# Mutations in a minibinder against a YpoC-like domain-containing protein

Target, a YpoC-like domain-containing protein from Bacillus: MDSNRGVPGELNNPFFLTTEAGISEERKGNEMQIFPLFYYDWAFYSNIEALKPWEDPAQYVPLLFAEWKRLKDGLVQLFENRNPGSAEMPMKKGIGLFVEGLFWTNGQPAVVSSLDHAENLAIKPVNLRERLEFIMNRPTLYHSFIQLSELMTELEKAFMKQMMLRKKRDVK

Starting binder, the first baseline: MMTKKEKLEKKFEDFEEFLVDVFEELGGDIDEDLEDAIELFAYFMKDDIENANDPDELNFLGRPLRRYIRILIRLIRRRRRR

Co-folded model of the target and the binder:
């Protein structure tokens, strides 16, 4: 039904374009759908009216972290069962959640056409380009799962710090 | 002369020997979750090294190896001070 025809240049990355087949209806009110990845970013670049989660990251970024926790639990089981071949889809989903959360924490929609865009962000884990490039090139390695888990933890800490600083400005 | 991959493979082999020695010396005093994590890491590390394509990937694989070596050294030093 939906096709990749008309994918905005900002979201044109083959790594993510082949991962998502899960389709959910947009929920009523301000409920955000987690999948397909980059749906709200896509709507923004396509000039389609939709939720803009990066304008209120305190409300929406935690939902991405919650979904990562569910994916992480499944990935732990896959590796504990010596089944790394099944890790590709959950790892691609997890990497997408990390990238979306990264850009939204920085107050902007995701740009994934090049890793240079992520490397230029003000709020990001250290050595981001090198680490993200490795896990995208080798998503089913056990070490890539460990690296993604560390990136997510670092992002969540940076997110919490940023949200605390924004609350201080808003109260003054 | 050894390549970067061969150097990492040798370091991993030394780690495996050290790991056996540490597990024998500590017995059941190792936290079970840490022991499981180290065993899982060791299980996959051999294949990950063999499948590495370039020096940057070898550098990334070397980081957790060095981290676990340091953890094991600290555990042994703590035990030997008893």
């Amino acid at each position: 039904m939906d096709s990749n025809r008309g994918v905005p240049g900002e979201l044109n990355n083959p790594f993510f374009l082949t991962t998502e087949a899960g389709i959910s209806e947009e929920r009523k009110g301000n409920e955000m759908q987690i999948f397909p990845l980059f749906y709200y970013d896509w709507a923004f670049y396509s000039n389609i009216e939709a939720l803009k989660p990066w304008e209120d990251p305190a409300q929406y970024v935690p939902l991405l972290f919650a979904e990562w926790k569910r994916l992480k639990d499944g990935l732990v089981q896959l590796f504990e069962n010596r089944n790394p071949g099944s890790a590709e889809m959950p790892m691609k989903k997890g990497i997408g959640l990390f990238v979306e959360g990264l850009f939204w924490t920085n107050g902007q929609p995701a740009v994934v056409s090049s890793l240079d865009h992520a490397e230029n962000l003000a709020i990001k884990p250290v050595n981001l380009r090198e680490r993200l490039e490795f896990i995208m090139n080798r998503p089913t390695l056990y070490h890539s799962f460990i690296q993604l888990s560390e990136l997510m933890t670092e992002l969540e800490k940076a997110f919490m710090k940023q949200m605390m600083l924004r609350k201080k400005r808003d109260v003054k | 002369m050894m390549t970067k991959k061969e150097k990492l493979e040798k370091k991993f082999e030394d780690f495996e020997e050290f790991l056996v020695d540490v597990f024998e010396e500590l017995g059941g005093d190792i936290d079970e979750d840490l022991e499981d994590a180290i065993e899982l890491f060791a299980y996959f590390m051999k294949d990950d090294i063999e499948n590495a394509n370039d020096p940057d990937e070898l550098n990334f694989l070397g980081r957790p190896l060095r981290r676990y070596i340091r953890i094991l050294i600290r555990l042994i030093r703590r035990r030997r001070r008893r």

Every structure and binding effect described here is computed by a model; none is an experimental result.

## Leu40Ile and Leu61Lys

What happens when two leucines change at once, Leu40 to isoleucine on the binder's second helix and Leu61 to lysine on its third? In the baseline, Leu40 rests against the target's Glu80, Arg82 and Tyr142, while Leu61 lies against the target's His143.

The double mutant is predicted to bind more weakly, so the baseline stays. The model settles on no reliable placement, so the new contacts can't be read. Lysine's charge may suit a greasy contact poorly, but the round doesn't separate the two mutations.

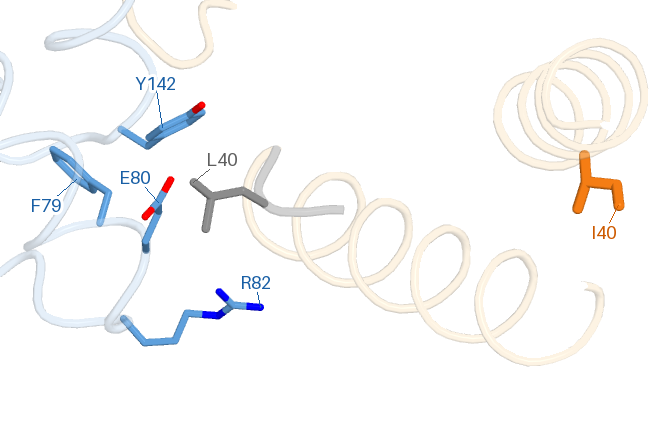
Leu40Ile near the target's Phe79, Glu80, Arg82 and Tyr142, with the old side chain in gray, the new one in orange and the target in blue. Dashes in these pictures mark polar contacts in a single prediction; the description keeps to bonds found in a majority of the models.

## Asp48Glu and Pro64Ile

Can a longer acid on helix 2 and a different greasy residue on helix 3 change the picture? Asp48 touches the target's Leu141, and Pro64 sits against the target's His143.

This pair is predicted to bind far more tightly, and both mutations join the baseline. Glu48 keeps Leu141, adds contact with His143, and hydrogen-bonds to both His143 and the backbone of Tyr142. Ile64 still rests on His143, though the binder's Leu61 lets go of it. The acid's extra length probably helps it reach these partners, but Ile64 may share the credit.

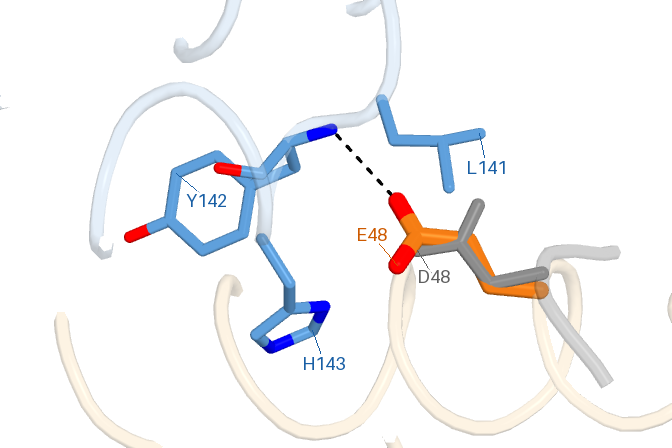
Asp48Glu beside the target's Leu141, Tyr142 and His143.

## Phe60Tyr

How much can one added hydroxyl matter? Phe60, on helix 3, packs against the target's Arg131, Phe134 and Gln147, and here it becomes tyrosine.

A great deal, it seems: the mutant is predicted to bind far more weakly, and the baseline keeps its phenylalanine. No dependable pose emerges to show why. One inference is that the polar hydroxyl is unwelcome where the plain ring packs.

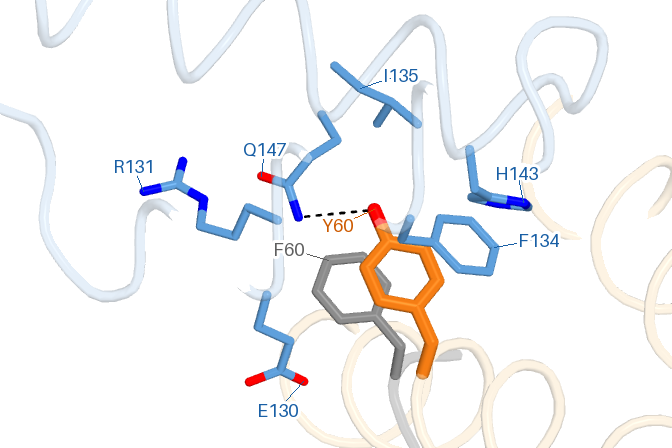
Phe60Tyr near the target's Glu130, Arg131, Phe134, Ile135, His143 and Gln147.

## Phe41Ile

Does the aromatic ring at position 41 matter, or will any greasy side chain do? Phe41, on helix 2, lies against the target's His143; the mutation puts isoleucine there.

With isoleucine, the binder is predicted to bind more weakly, and the mutation is dropped. Ile41 makes only slight contact with the target's Tyr142 and His143. The binder's Tyr68 does pick up packing and a hydrogen bond with His143, but that doesn't make up the difference. Isoleucine is smaller and lacks a ring, which likely leaves less surface against the histidine.

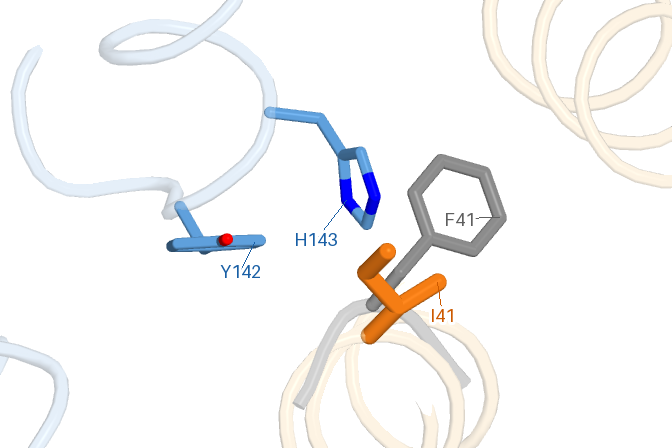
Phe41Ile beside the target's Tyr142 and His143.

## Leu40Glu, Glu48Asn and Phe60Tyr

What if three contact positions change together? Leu40 now touches the target's Phe79, Glu80, Arg82 and Tyr142. Glu48 has its packing and hydrogen bonds around Leu141, Tyr142 and His143, and Phe60 packs on Arg131, Phe134 and Gln147.

The triple mutant is predicted to bind far more weakly, leaving the baseline as it was. Its pose is too uncertain to interpret. Phe60Tyr has already done similar harm alone, so it may account for much of the loss; what the other two contribute remains open.

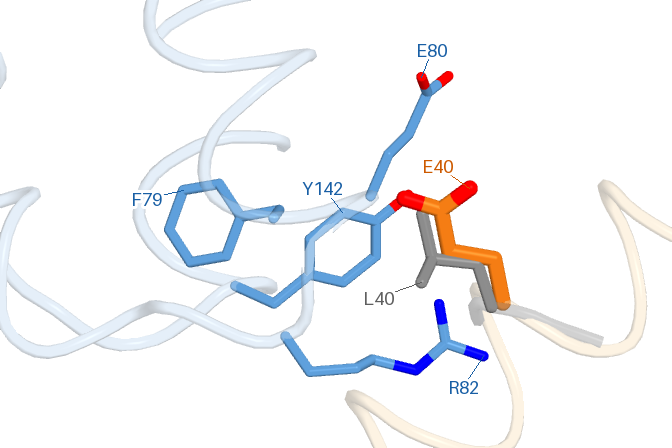
Leu40Glu near the target's Phe79, Glu80, Arg82 and Tyr142.

## Leu40Gln, Phe44Asp and Phe60Val

Could this surface accept less greasy bulk? Leu40 and Phe60 hold the contacts just described. Phe44, also on helix 2, packs against the target's Phe79, Arg82, Pro84 and Tyr142. They become glutamine, valine and aspartate respectively.

The model's answer is a large loss: this version is predicted to bind far more weakly and is set aside. Again there is no trustworthy pose. All three mutations remove greasy surface, two of them by bringing in polar groups, which plausibly explains the result without singling out a culprit.

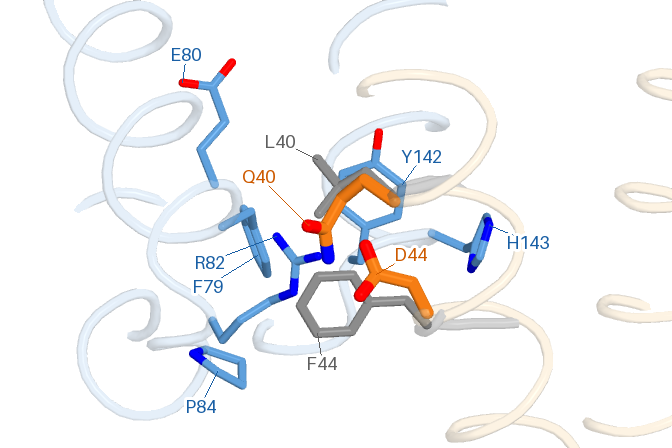
Phe44Asp and Leu40Gln near the target's Phe79, Glu80, Arg82, Pro84, Tyr142 and His143.

## Leu40Trp and Phe41Tyr

If losing bulk is one experiment, what about adding it? Leu40, against Phe79, Glu80, Arg82 and Tyr142 of the target, becomes tryptophan. Its neighbor Phe41, against His143, becomes tyrosine.

Far weaker binding is predicted, and the baseline is unchanged. The new side chains have no reliable placement. Both are larger than those they replace, so crowding is a reasonable guess, though either mutation could be responsible.

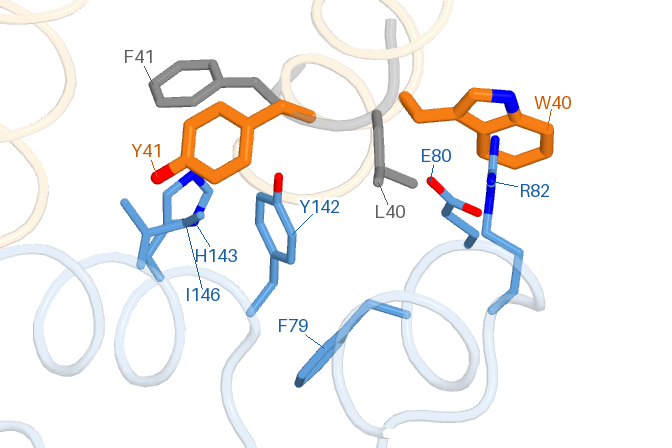
Leu40Trp and Phe41Tyr near the target's Phe79, Glu80, Arg82, Tyr142, His143 and Ile146.

## Tyr43Asn, Glu48Tyr and Arg67Lys

Which of these three contacts can be traded away? Tyr43 on helix 2 packs on the target's Arg82. Glu48 holds its hydrogen bonds to His143 and the Tyr142 backbone, and Arg67 on helix 3 forms a salt bridge with the target's Glu150.

Together, the changes are predicted to make the design bind far more weakly, so none is kept. The model offers no firm pose. Arg67Lys preserves the positive charge, whereas the other two discard an aromatic ring and an acid; those look like the likelier losses, but the round can't prove it.

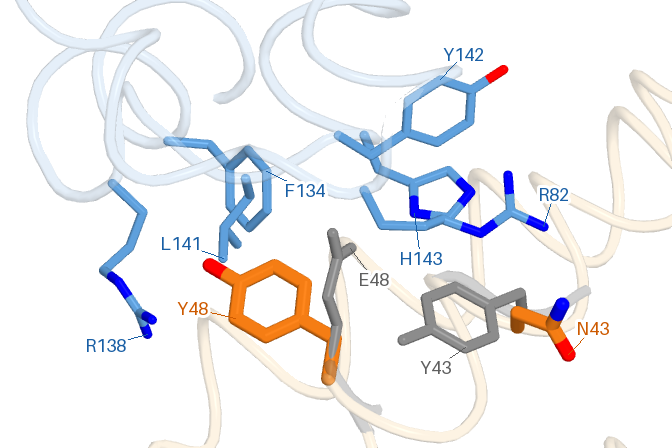
Glu48Tyr and Tyr43Asn near the target's Arg82, Phe134, Arg138, Leu141, Tyr142 and His143.

## Phe44Tyr

Does a hydroxyl at position 44 behave like the one at position 60? Phe44 packs on the target's Phe79, Arg82, Pro84 and Tyr142, and tyrosine now takes its place.

Here the mutant is predicted to bind more tightly, and Tyr44 enters the baseline. It keeps all four packing contacts, and its side chain adds a hydrogen bond to the backbone of Phe79. That extra bond, gained without giving up the ring's packing, is the likely reason.

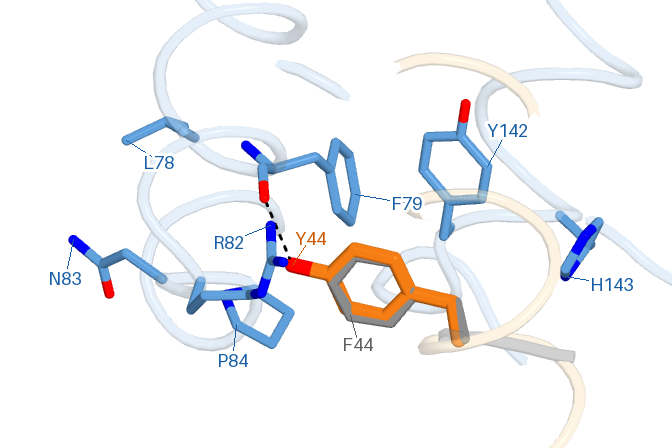
Phe44Tyr near the target's Leu78, Phe79, Arg82, Asn83, Pro84, Tyr142 and His143.

## Glu35Arg, Tyr43Glu and Asn53Arg

What do charge changes do when two of the three positions lie off the interface? Glu35 on helix 2 and Asn53 in a loop have no steady target contact. Tyr43 packs on the target's Arg82.

The combination is predicted to bind far more weakly and is rejected. The binder shifts in its pose, and none of the three new residues touches the target steadily. Tyr44 loses Arg82 and Pro84, and Glu57 loses its packing on Arg138. Losing Tyr43's aromatic contact may contribute, but the mutations remain tangled together.

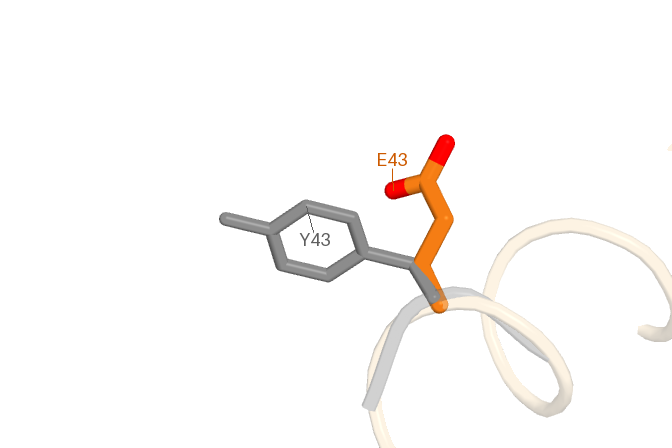
Tyr43Glu with the old binder laid onto the new pose, where no target residue is close enough to be drawn.

## Met45Gly and Leu61Met

Can the binder give up a side chain at 45 while swapping one greasy residue for another at 61? Met45, on helix 2, packs on the target's His143; Leu61, on helix 3, now packs on Phe134.

It is predicted to bind far more weakly with both mutations, and the baseline holds. The pose is unreliable. Glycine has no side chain to rest on His143 and tends to loosen helices, a likely problem, but Leu61Met might be harmful too.

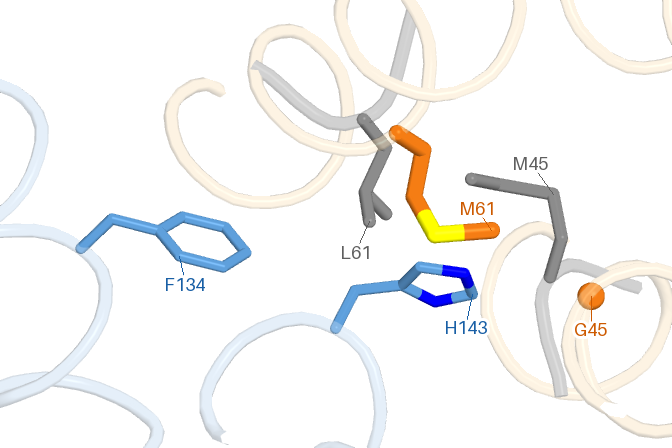
Leu61Met and Met45Gly near the target's Phe134 and His143.

## Glu57Ile, Leu61Ala and Ile64Asp

What if helix 3 trades its acid for grease in one place and grease for acid in another? Glu57 packs on the target's Arg138 and forms a salt bridge with it. Leu61 rests on Phe134, and Ile64 on His143.

The result is predicted to bind far more weakly, so the mutations are discarded. Ile57 packs on Phe134 and Leu141, Ala61 on His143, and Asp64 on His143 and Ile146. Leu40, Phe41 and Tyr43 each gain a contact, while Tyr44 loses Arg82 and Pro84. Charge offers a plausible reason: the salt bridge to Arg138 is gone, and Asp64 sits near the target's like-charged Glu150.

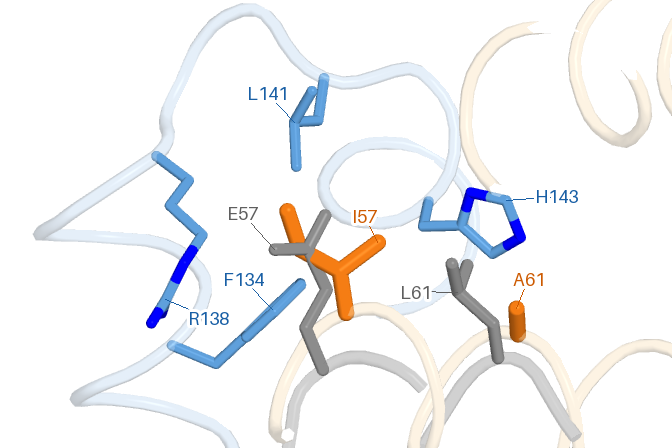
Glu57Ile and Leu61Ala near the target's Phe134, Arg138, Leu141 and His143, with the old binder laid onto the new pose.

## Ala37Glu, Asn53Arg and Ile71Lys

Can mutations matter where the baseline makes no steady contact? That describes all three positions: Ala37 on helix 2, Asn53 in the loop and Ile71 on helix 3.

They can, according to the model: the trio is predicted to bind more tightly, and all three are carried forward. Only Arg53 reaches the target, packing on Arg138 despite the like charge nearby. Glu37 and Lys71 still touch nothing steadily. The contacts therefore don't clearly explain the gain, and no single mutation can claim it.

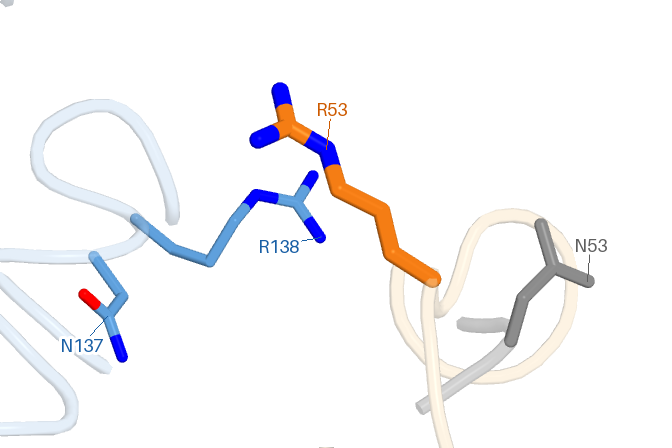
Asn53Arg near the target's Asn137 and Arg138.

## Leu40Tyr, Tyr43Phe and Ile64Lys

Would new rings on helix 2 and a positive charge on helix 3 serve better? Leu40 now packs on the target's Glu80 and Tyr142, Tyr43 on Arg82, and Ile64 on His143.

This set is predicted to bind far more weakly, and the baseline stands. Lys64 looks attractive, with packing on His143 and Gln147, a hydrogen bond to Gln147 and a salt bridge with Glu150. Phe43 keeps Arg82, but Tyr40 retains only Glu80. Elsewhere, Tyr44 loses Pro84, and Phe60 trades Glu130 and Arg131 for His143. The lost packing may outweigh the new polar contacts.

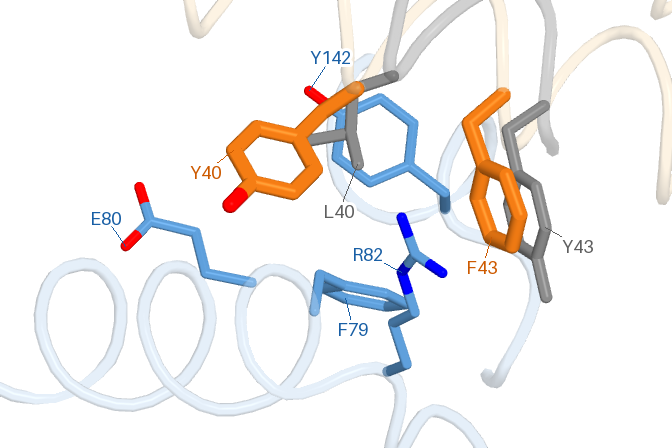
Leu40Tyr and Tyr43Phe near the target's Phe79, Glu80, Arg82 and Tyr142.

## Tyr43Glu and Asn51Glu

Might an acid at 43 pair with the target's Arg82, which Tyr43 currently packs against? Asn51, also on helix 2, changes to glutamate as well; it makes only slight contact with the target's Arg138.

Glu43 does form that salt bridge, yet the double mutant is predicted to bind far more weakly and is not kept. Glu51 touches Arg138 as lightly as before, and Ile64 gains contact with Gln147. These contacts don't account for the loss. Perhaps the salt bridge fails to replace the tyrosine's broad aromatic surface.

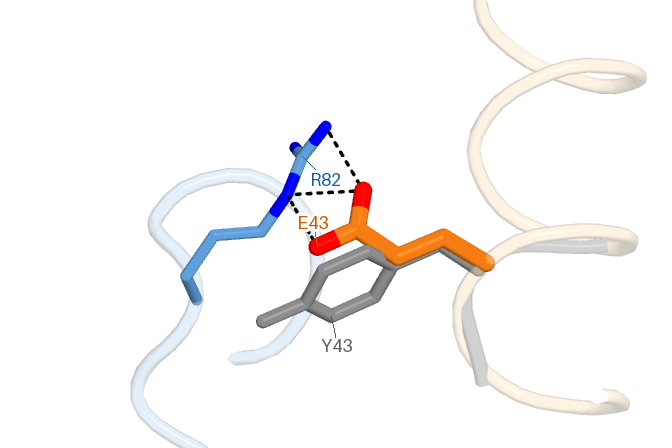
Tyr43Glu beside the target's Arg82.

## Leu61Met

What does Leu61Met do on its own? The leucine packs on the target's Phe134, and methionine is also greasy, but longer and more flexible.

Alone, it is predicted to bind far more weakly, so Leu61 remains. Met61 only grazes Phe134, Leu141 and His143. Glu48 gains a hydrogen bond to the backbone of His143, while Tyr44 loses Pro84. The flexible side chain probably packs less firmly than leucine.

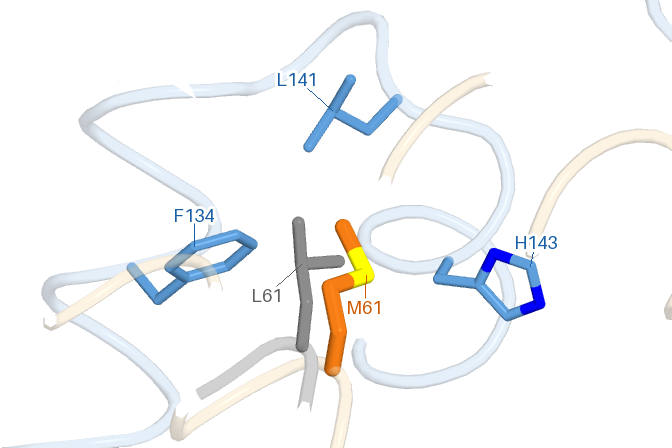
Leu61Met near the target's Phe134, Leu141 and His143.

## The best design and what this target wants

The best design is the baseline carrying Asp48Glu, Pro64Ile, Phe44Tyr, Ala37Glu, Asn53Arg and Ile71Lys. It is predicted to bind far more tightly than the starting binder.

Final design: MMTKKEKLEKKFEDFEEFLVDVFEELGGDIDEDLEDEIELFAYYMKDEIENARDPDELNFLGRILRRYIRKLIRLIRRRRRR

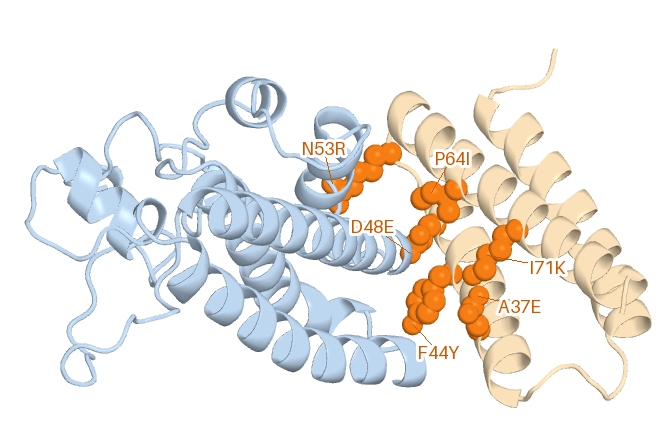
The whole final complex, with the target in pale blue, the binder in pale orange and the side chains that differ from the start as orange spheres.

Which features do the predictions favor? On helix 2, they favor aromatic residues at 41 and 44. Phe41 outdoes isoleucine against His143, and Tyr44 outdoes phenylalanine by adding a hydrogen bond to the backbone of Phe79. Leucine at 40, tyrosine at 43 and methionine at 45 also look worth keeping, though their replacements were tried only in groups. Glutamate at 48 suits the Leu141 to His143 stretch, but it arrived together with Ile64.

On helix 3, the clearest demands are phenylalanine at 60 and leucine at 61: even Phe60Tyr and Leu61Met, each tested alone, bring large predicted losses. Glu57 pairs with the target's Arg138, Arg63 with Glu130 and Arg67 with Glu150, so matching opposite charges there seems sensible. Ile64 rests on His143, and its charged replacements appear only in losing combinations.

What should a designer avoid? Polar or poorly fitting substitutes within the greasy contacts, and acids facing Glu150. A new salt bridge is no guarantee either, as the variants with Glu43 and Lys64 show. The benefit of Glu37, Arg53 and Lys71 belongs to the trio, and its cause remains unclear.